Minibinder replacements against a Polyangiaceae histidine phosphatase

The target is a histidine phosphatase family protein from a Polyangiaceae bacterium.

Target sequence: MKRLVVMRHAKSDWDAGASSDHERPLNERGRREAPSVGRELAERGYAPDIVLTSDSKRTTETLELAQPFWPNAKVVAMRALYHAGIVEVRDALPSVPTDAETLLVLGHNPGWEGMVSQLSGKHVEMKTSYAAVLESDADSFDAALAPGAKLKLVAMIKPHA

Starting minibinder sequence: MKKAKEEAEEKKKAFEDFLKKHNIKFNTMNISGLTKEEEKEFFRLLRELLDAESREKKEKEKR

Modelled complex:
Amino acid sequence: MKRLVVMRHAKSDWDAGASSDHERPLNERGRREAPSVGRELAERGYAPDIVLTSDSKRTTETLELAQPFWPNAKVVAMRALYHAGIVEVRDALPSVPTDAETLLVLGHNPGWEGMVSQLSGKHVEMKTSYAAVLESDADSFDAALAPGAKLKLVAMIKPHA
Amino acid sequence: MKKAKEEAEEKKKAFEDFLKKHNIKFNTMNISGLTKEEEKEFFRLLRELLDAESREKKEKEKR
Repeated sequence: MKRLVVMRHAKSDWDAGASSDHERPLNERGRREAPSVGRELAERGYAPDIVLTSDSKRTTETLELAQPFWPNAKVVAMRALYHAGIVEVRDALPSVPTDAETLLVLGHNPGWEGMVSQLSGKHVEMKTSYAAVLESDADSFDAALAPGAKLKLVAMIKPHA
Repeated sequence: MKKAKEEAEEKKKAFEDFLKKHNIKFNTMNISGLTKEEEKEFFRLLRELLDAESREKKEKEKR
């Protein structure tokens, strides 16, 4: 069994104060909400073994606030996931350890919302800080996320601040 | 037991040496500045470390 957690970054500052979109930070609401999602993922047994995140400021700040609840997770930030979708996630899969059971990918809409909807076969809305938990009976993430594959959406973790 | 622990420590050392060589912090490992070849090496070393840590844990849980 393989578990994919698809998490959208927490609420960011959308005002034109940042030097670029890549550098937009979390706002105060986002900083309050990210820990609640990180905690609930751990409490429900969905803590990741490995995290692949976009390297933007809002995703890395989300992770700094959530990852203390996942003390054994390895966390990797990569530019390839900045404004990415399922194609970029699939391209990263050969790098995931075969023994990893829970992979978390942290990124951006619309690609993240589209990925969850495609993989689950359900229309899904992904607001900031949401984490969709998807499960497959496959023995590898390559098989679990193969073109045409469907995963079971077993939970949508929402922030409670 | 003792061999699995030593293997995990050796893989951890190799991985940490790679991080230091490329100025990558351990807490959130940003690999955006690596070439594709360096990314492959990063993930190879990380996979070897995680596999070694998994073997060490399983051996501790057996008797």

All structures and binding effects described here come from computation, not from measurement.

The first mutant makes two replacements, F42M and L50Q, in helix 2 of the starting binder, where F42 rests on target V76 and L50 lies against target K74 and P97. It ranks far worse than the parent sequence, meaning the best design so far. The model cannot place it reliably on the target. Losing an aromatic ring and making a leucine polar may both weaken nonpolar packing, but the two effects cannot be separated.

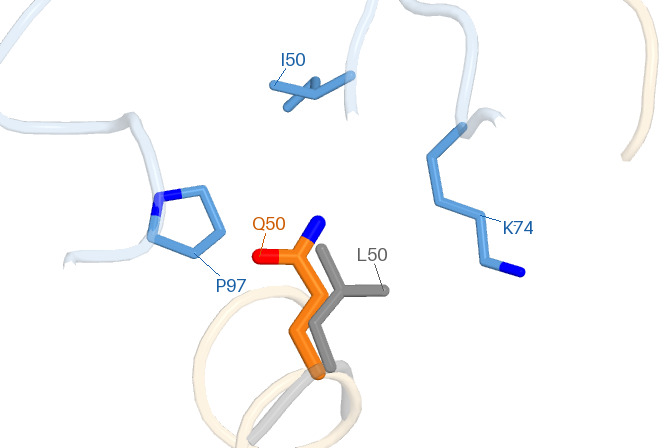
L50Q laid onto the earlier design's pose, with the old side chain gray, the new one orange, and target I50, K74 and P97 blue. Only one of the repeated predictions is pictured each time, with dashes for its possible hydrogen bonds; the description keeps to bonds found in a majority of the models.

The next mutant pairs F42L, at the contact with target V76, with E53S, at a helix 2 glutamate that only grazes target K74. Predicted binding is much worse, and no dependable bound structure emerges. Since E53 makes so little contact, the likelier cause is that leucine cannot fill the space of the ring, though this is an inference.

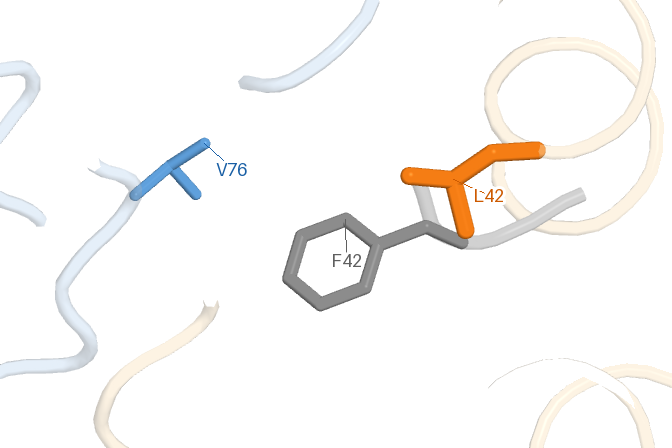
Binder F42L beside target V76.

N27E and T28V change neighbors in the binder's loop. N27 hydrogen bonds to target Q67 through its backbone, while T28 hydrogen bonds to Q67 and leans on target V75. The mutant ranks about level with the parent sequence, which stays in place. E27 keeps the backbone bond, and V28 gives up its bond to Q67 but packs against target L63 as well as V75. Elsewhere, binder F26 settles onto target K74, and binder R47 bonds to the backbone of target V96. The added contacts may roughly repay the lost hydrogen bond.

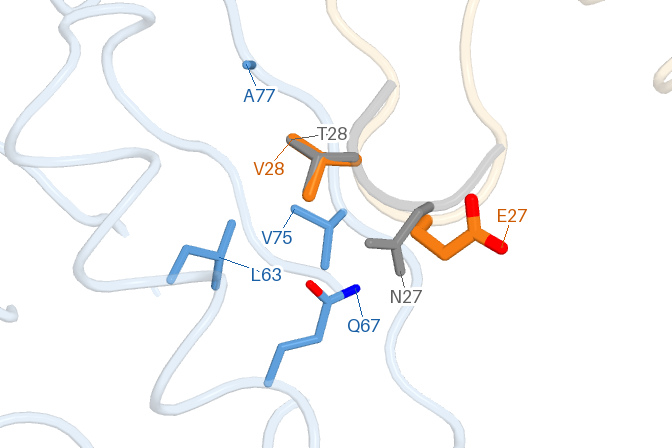
Binder T28V and N27E with target L63, Q67, V75 and A77.

I31L is tried together with F43Y. In the loop, I31 packs against target V76 and M78 and pairs its backbone with that of target A77; in helix 2, F43 covers target V76 and S95. By the model, this mutant is far less likely to bind, and its position on the target is uncertain. Leucine branches at a different carbon and tyrosine adds a hydroxyl, so either could upset a close fit around V76.

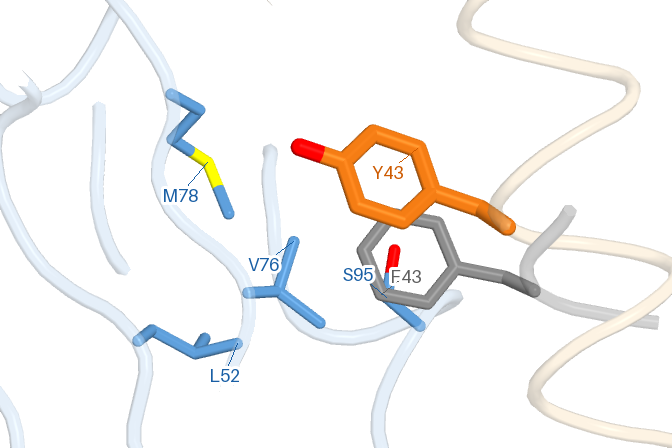
Binder F43Y among target L52, V76, M78 and S95.

Another mutant combines F43L with S54M, changing the ring that lies on target V76 and S95 and a helix 2 serine that hardly reaches target D99. It scores far below the parent sequence. There is no trustworthy complex from which to read new contacts. A branched leucine may fit poorly where the flat ring sits, or a long nonpolar methionine may be unwelcome beside the aspartate.

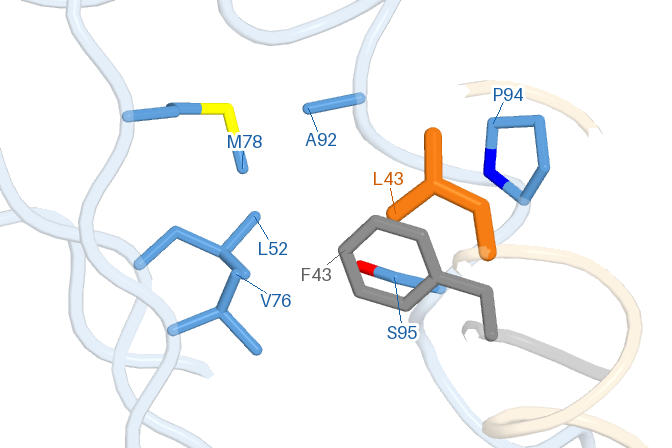
Binder F43L with target L52, V76, M78, A92, P94 and S95.

M29R comes with a repeat of F43Y. Loop residue M29 forms backbone hydrogen bonds with target V75 and A77, much as a neighboring strand would, and F43 touches target V76 and S95. The pair is computed to be strongly unfavorable, with no reliable binding mode. Arginine could in principle make the same backbone bonds, so any harm from it probably lies in its charge or size. The tyrosine, shared with an earlier losing mutant, could also be responsible.

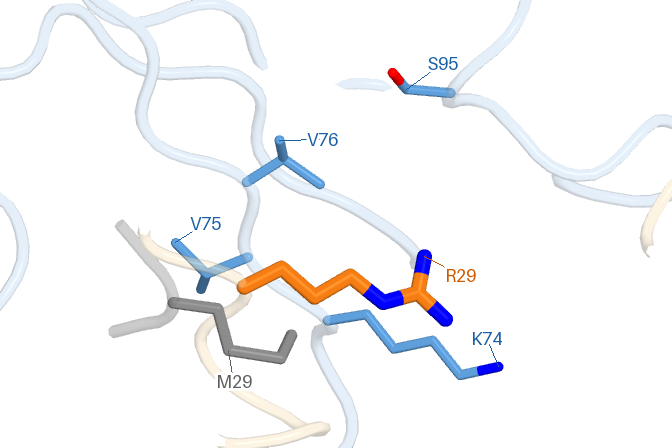
Binder M29R near target K74, V75, V76 and S95.

F26S and M29K both fall in the loop, where F26 just brushes target K74 and M29 pairs with the backbone of target V75 and A77. This mutant ranks far worse, and the model finds no convincing way to seat it. Both replacements remove hydrophobic side chains that may support the loop's shape, and the new lysine may also be repelled by target K74.

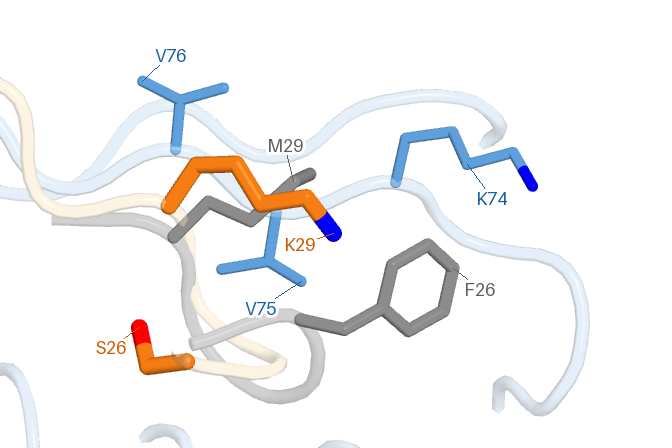
Binder M29K and F26S with target K74, V75 and V76.

T28V returns, this time with F43A. T28 bonds to target Q67 and touches V75, while F43 lies over target V76 and S95. The mutant is predicted to bind better and becomes the parent sequence, carrying both replacements forward. V28 again packs against target L63 and V75, and A43 sits against target P94 and S95. Binder R47 now rests on P94 and hydrogen bonds to the backbone of target L93 and V96. A plausible reading is that alanine lets helix 2 settle against this stretch in a way that phenylalanine, tyrosine and leucine do not. T28V gives no gain when paired with N27E, which points toward F43A, but neither replacement is tested alone.

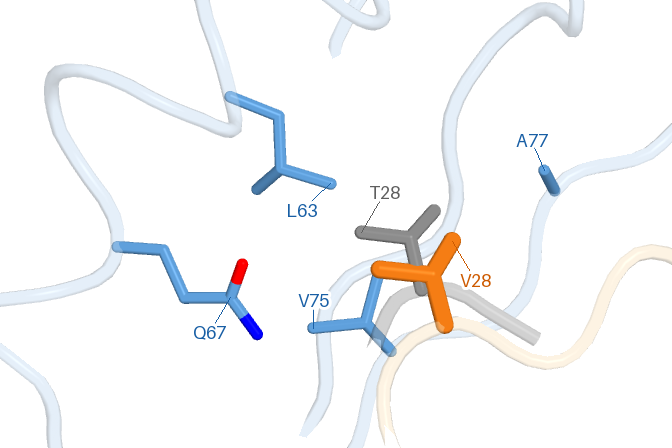
Binder T28V with target L63, Q67, V75 and A77.

On the new parent sequence, S32V is combined with K58I. Loop residue S32 hydrogen bonds to target D55 and to the backbone of target R79, and also packs against R79; K58, in helix 2, has only a glancing contact with target D99. The result is much less likely to bind, by the model, and has no well-defined placement. Valine lacks a hydroxyl, so the loss of serine's hydrogen bonding is a likely cause. Removing a positive charge near D99 may add to it.

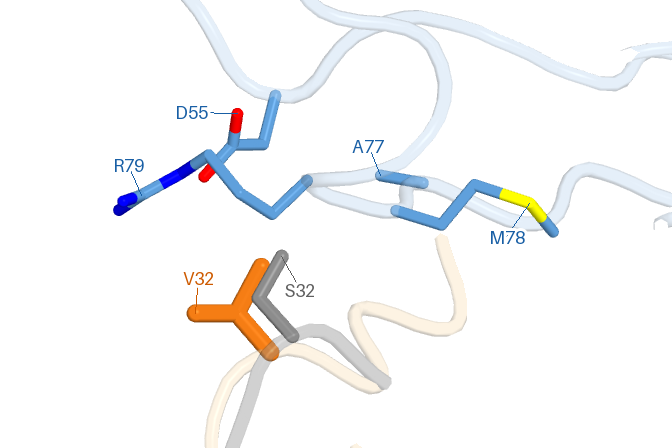
Binder S32V beside target D55, A77, M78 and R79.

N27H and F42Y alter the loop residue whose backbone bonds to target Q67 and the ring that rests on target V76. Together they score far below the parent sequence, leaving the bound arrangement unresolved. Position 27 accepts glutamate in an earlier mutant, so suspicion falls more on the tyrosine, whose hydroxyl may be hard to bury. An effect of the histidine is not excluded.

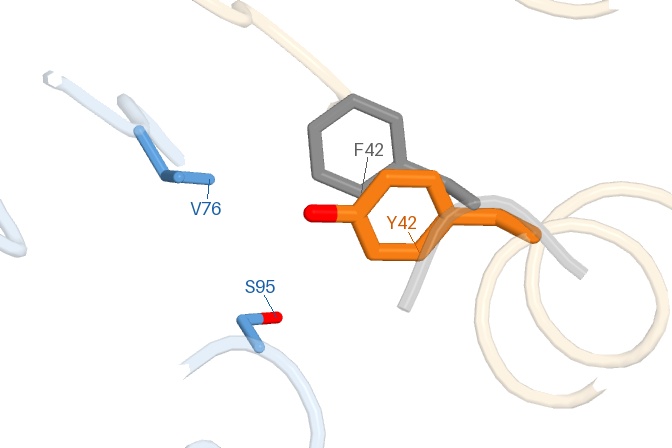
Binder F42Y with target V76 and S95.

The loop is changed again by N27I and I31F. N27 meets target Q67 through its backbone, and I31 lies on target V76 and M78 while pairing with the backbone of A77. The computed effect is strongly unfavorable, and the model offers no credible complex. Phenylalanine may be too bulky for the isoleucine's site and could pry the paired backbones apart, while a branched residue at 27 might restrict the loop.

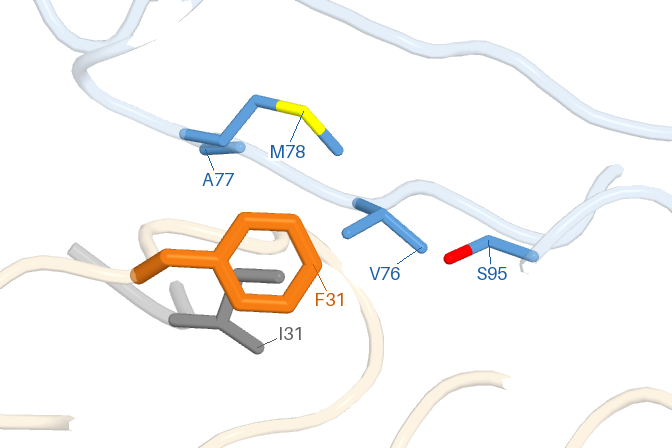
Binder I31F laid onto the earlier design's pose, with target V76, A77, M78 and S95.

F42Y is next paired with R47V. F42 contacts target V76, and R47 reaches from helix 2 to hydrogen bond with the backbone of target L93, P94 and V96 while lying against P94. This mutant is predicted to bind far worse, and its contacts cannot be assigned with confidence. Valine has neither the reach nor the hydrogen bond donors of arginine, which could explain the drop. However, F42Y also appears in a losing mutant that keeps R47, so the arginine's share is unknown.

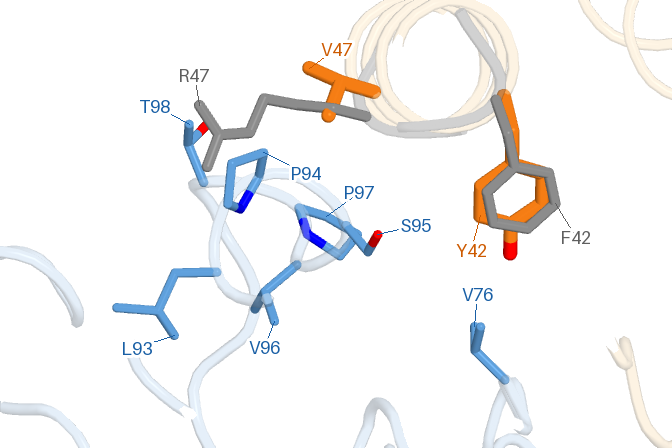
Binder R47V and F42Y with target V76 and the stretch from L93 to T98.

A4L is introduced with N27E. A4 is in helix 1 and has no consistent contact with the target, while N27 makes its backbone bond to target Q67. The mutant ranks better, and both replacements pass into the parent sequence. L4 likewise has no lasting target contact, E27 only skims target Q67 and V75, and binder M29 gains packing against target V76. These contacts do not clearly explain the improvement. A small shift of the loop or a steadier binder fold is possible, but neither replacement can be credited alone.

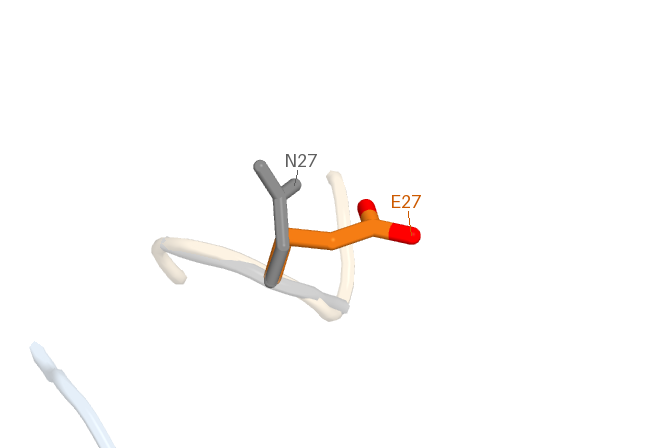
Binder N27E, with no target residue close enough to be drawn.

D51N and S54G lie about a turn apart in helix 2. In the current parent sequence, D51 packs against target T98 and hydrogen bonds to its side chain and backbone, despite the like charge of target D99 nearby. S54 hydrogen bonds to D99. The mutant scores below the parent sequence. N51 retains only a hydrogen bond to T98, G54 scarcely meets D99, and the salt bridge between binder K58 and target D99 disappears. These losses appear to outweigh any relief of repulsion, and glycine may also loosen the helix.

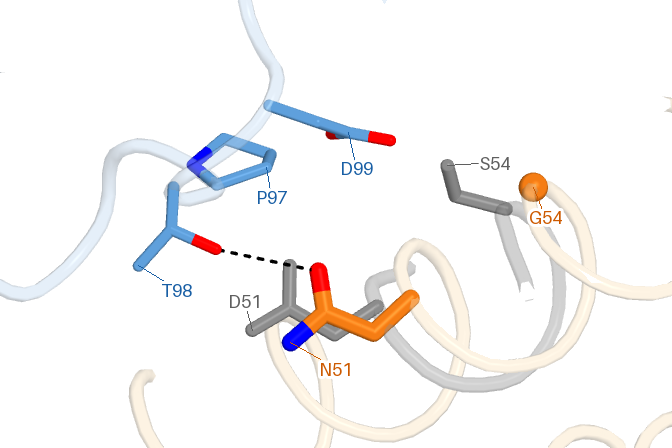
Binder D51N and S54G with target P97, T98 and D99.

D51N is also tried with K12R, a helix 1 replacement at a position with no regular target contact. Here S54 stays, while the aspartate that holds target T98 is again exchanged. Predicted binding is worse. R12 forms no stable contact either, and N51 is only loosely in touch with target T98 and D99. The shared D51N is the likeliest cause in both mutants, suggesting that aspartate's hold on T98 is worth the nearby negative charge.

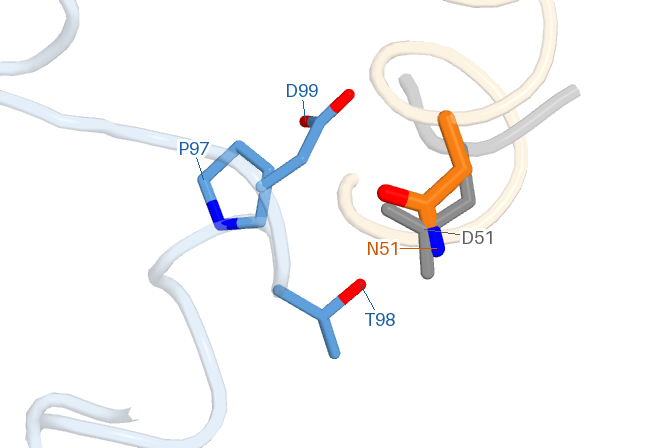
Binder D51N beside target P97, T98 and D99.

V28I and I31R change two packing residues of the loop: V28 touches target L63 and V75, and I31 touches target V76 and M78 and pairs with the backbone of A77. The mutant ranks far worse than the parent sequence. Yet both new residues keep those contacts, and R31 adds a hydrogen bond to target S95, so the contacts do not account for the drop. Partly burying a charge on a nonpolar patch may be costly, or the larger I28 may crowd its site.

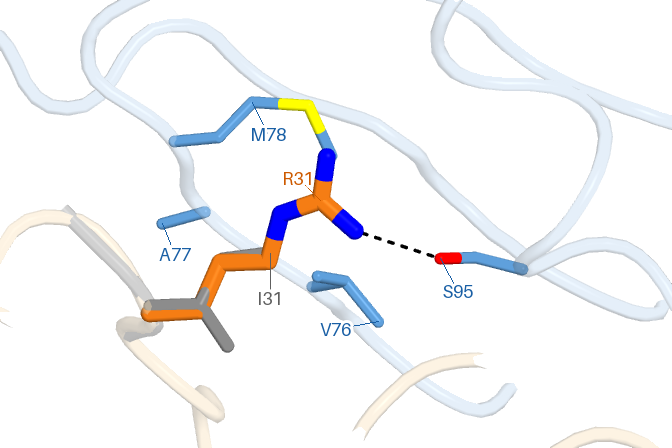
Binder I31R with target V76, A77, M78 and S95.

The best design overall carries A4L, N27E, T28V and F43A. It ranks far better than the starting binder, and its interface is predicted with confidence.

Final sequence: MKKLKEEAEEKKKAFEDFLKKHNIKFEVMNISGLTKEEEKEFARLLRELLDAESREKKEKEKR

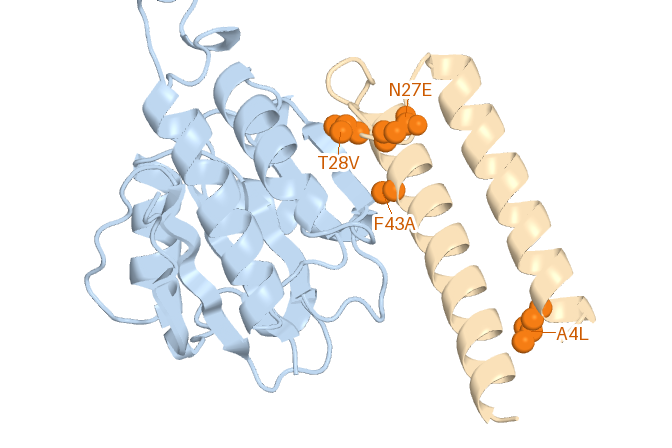
The whole final complex, with the target pale blue, the binder pale orange and the side chains that differ from the start as orange spheres.

For this target, the predictions favor a binder loop that pairs its backbone, at positions 29 and 31, with target V75 and A77 and surrounds that pairing with well-fitted nonpolar side chains. Binder V28 covers target L63 and V75, binder M29, I31 and F42 gather on target V76, and binder F26 and L50 lie against target K74. Position 43 does best with a small alanine against target P94 and S95. The favored polar contacts run from binder S32 to target D55 and R79, from binder R47 to the target backbone around P94, from binder D51 to target T98, and from binder S54 and K58 to target D99.

The predictions argue against positive charges at binder positions 29 and 31, reshaping I31 or F42, large residues at 43, and removing those polar contacts, even to ease an apparent charge conflict. Because every mutant carries two replacements, each of these preferences remains an inference.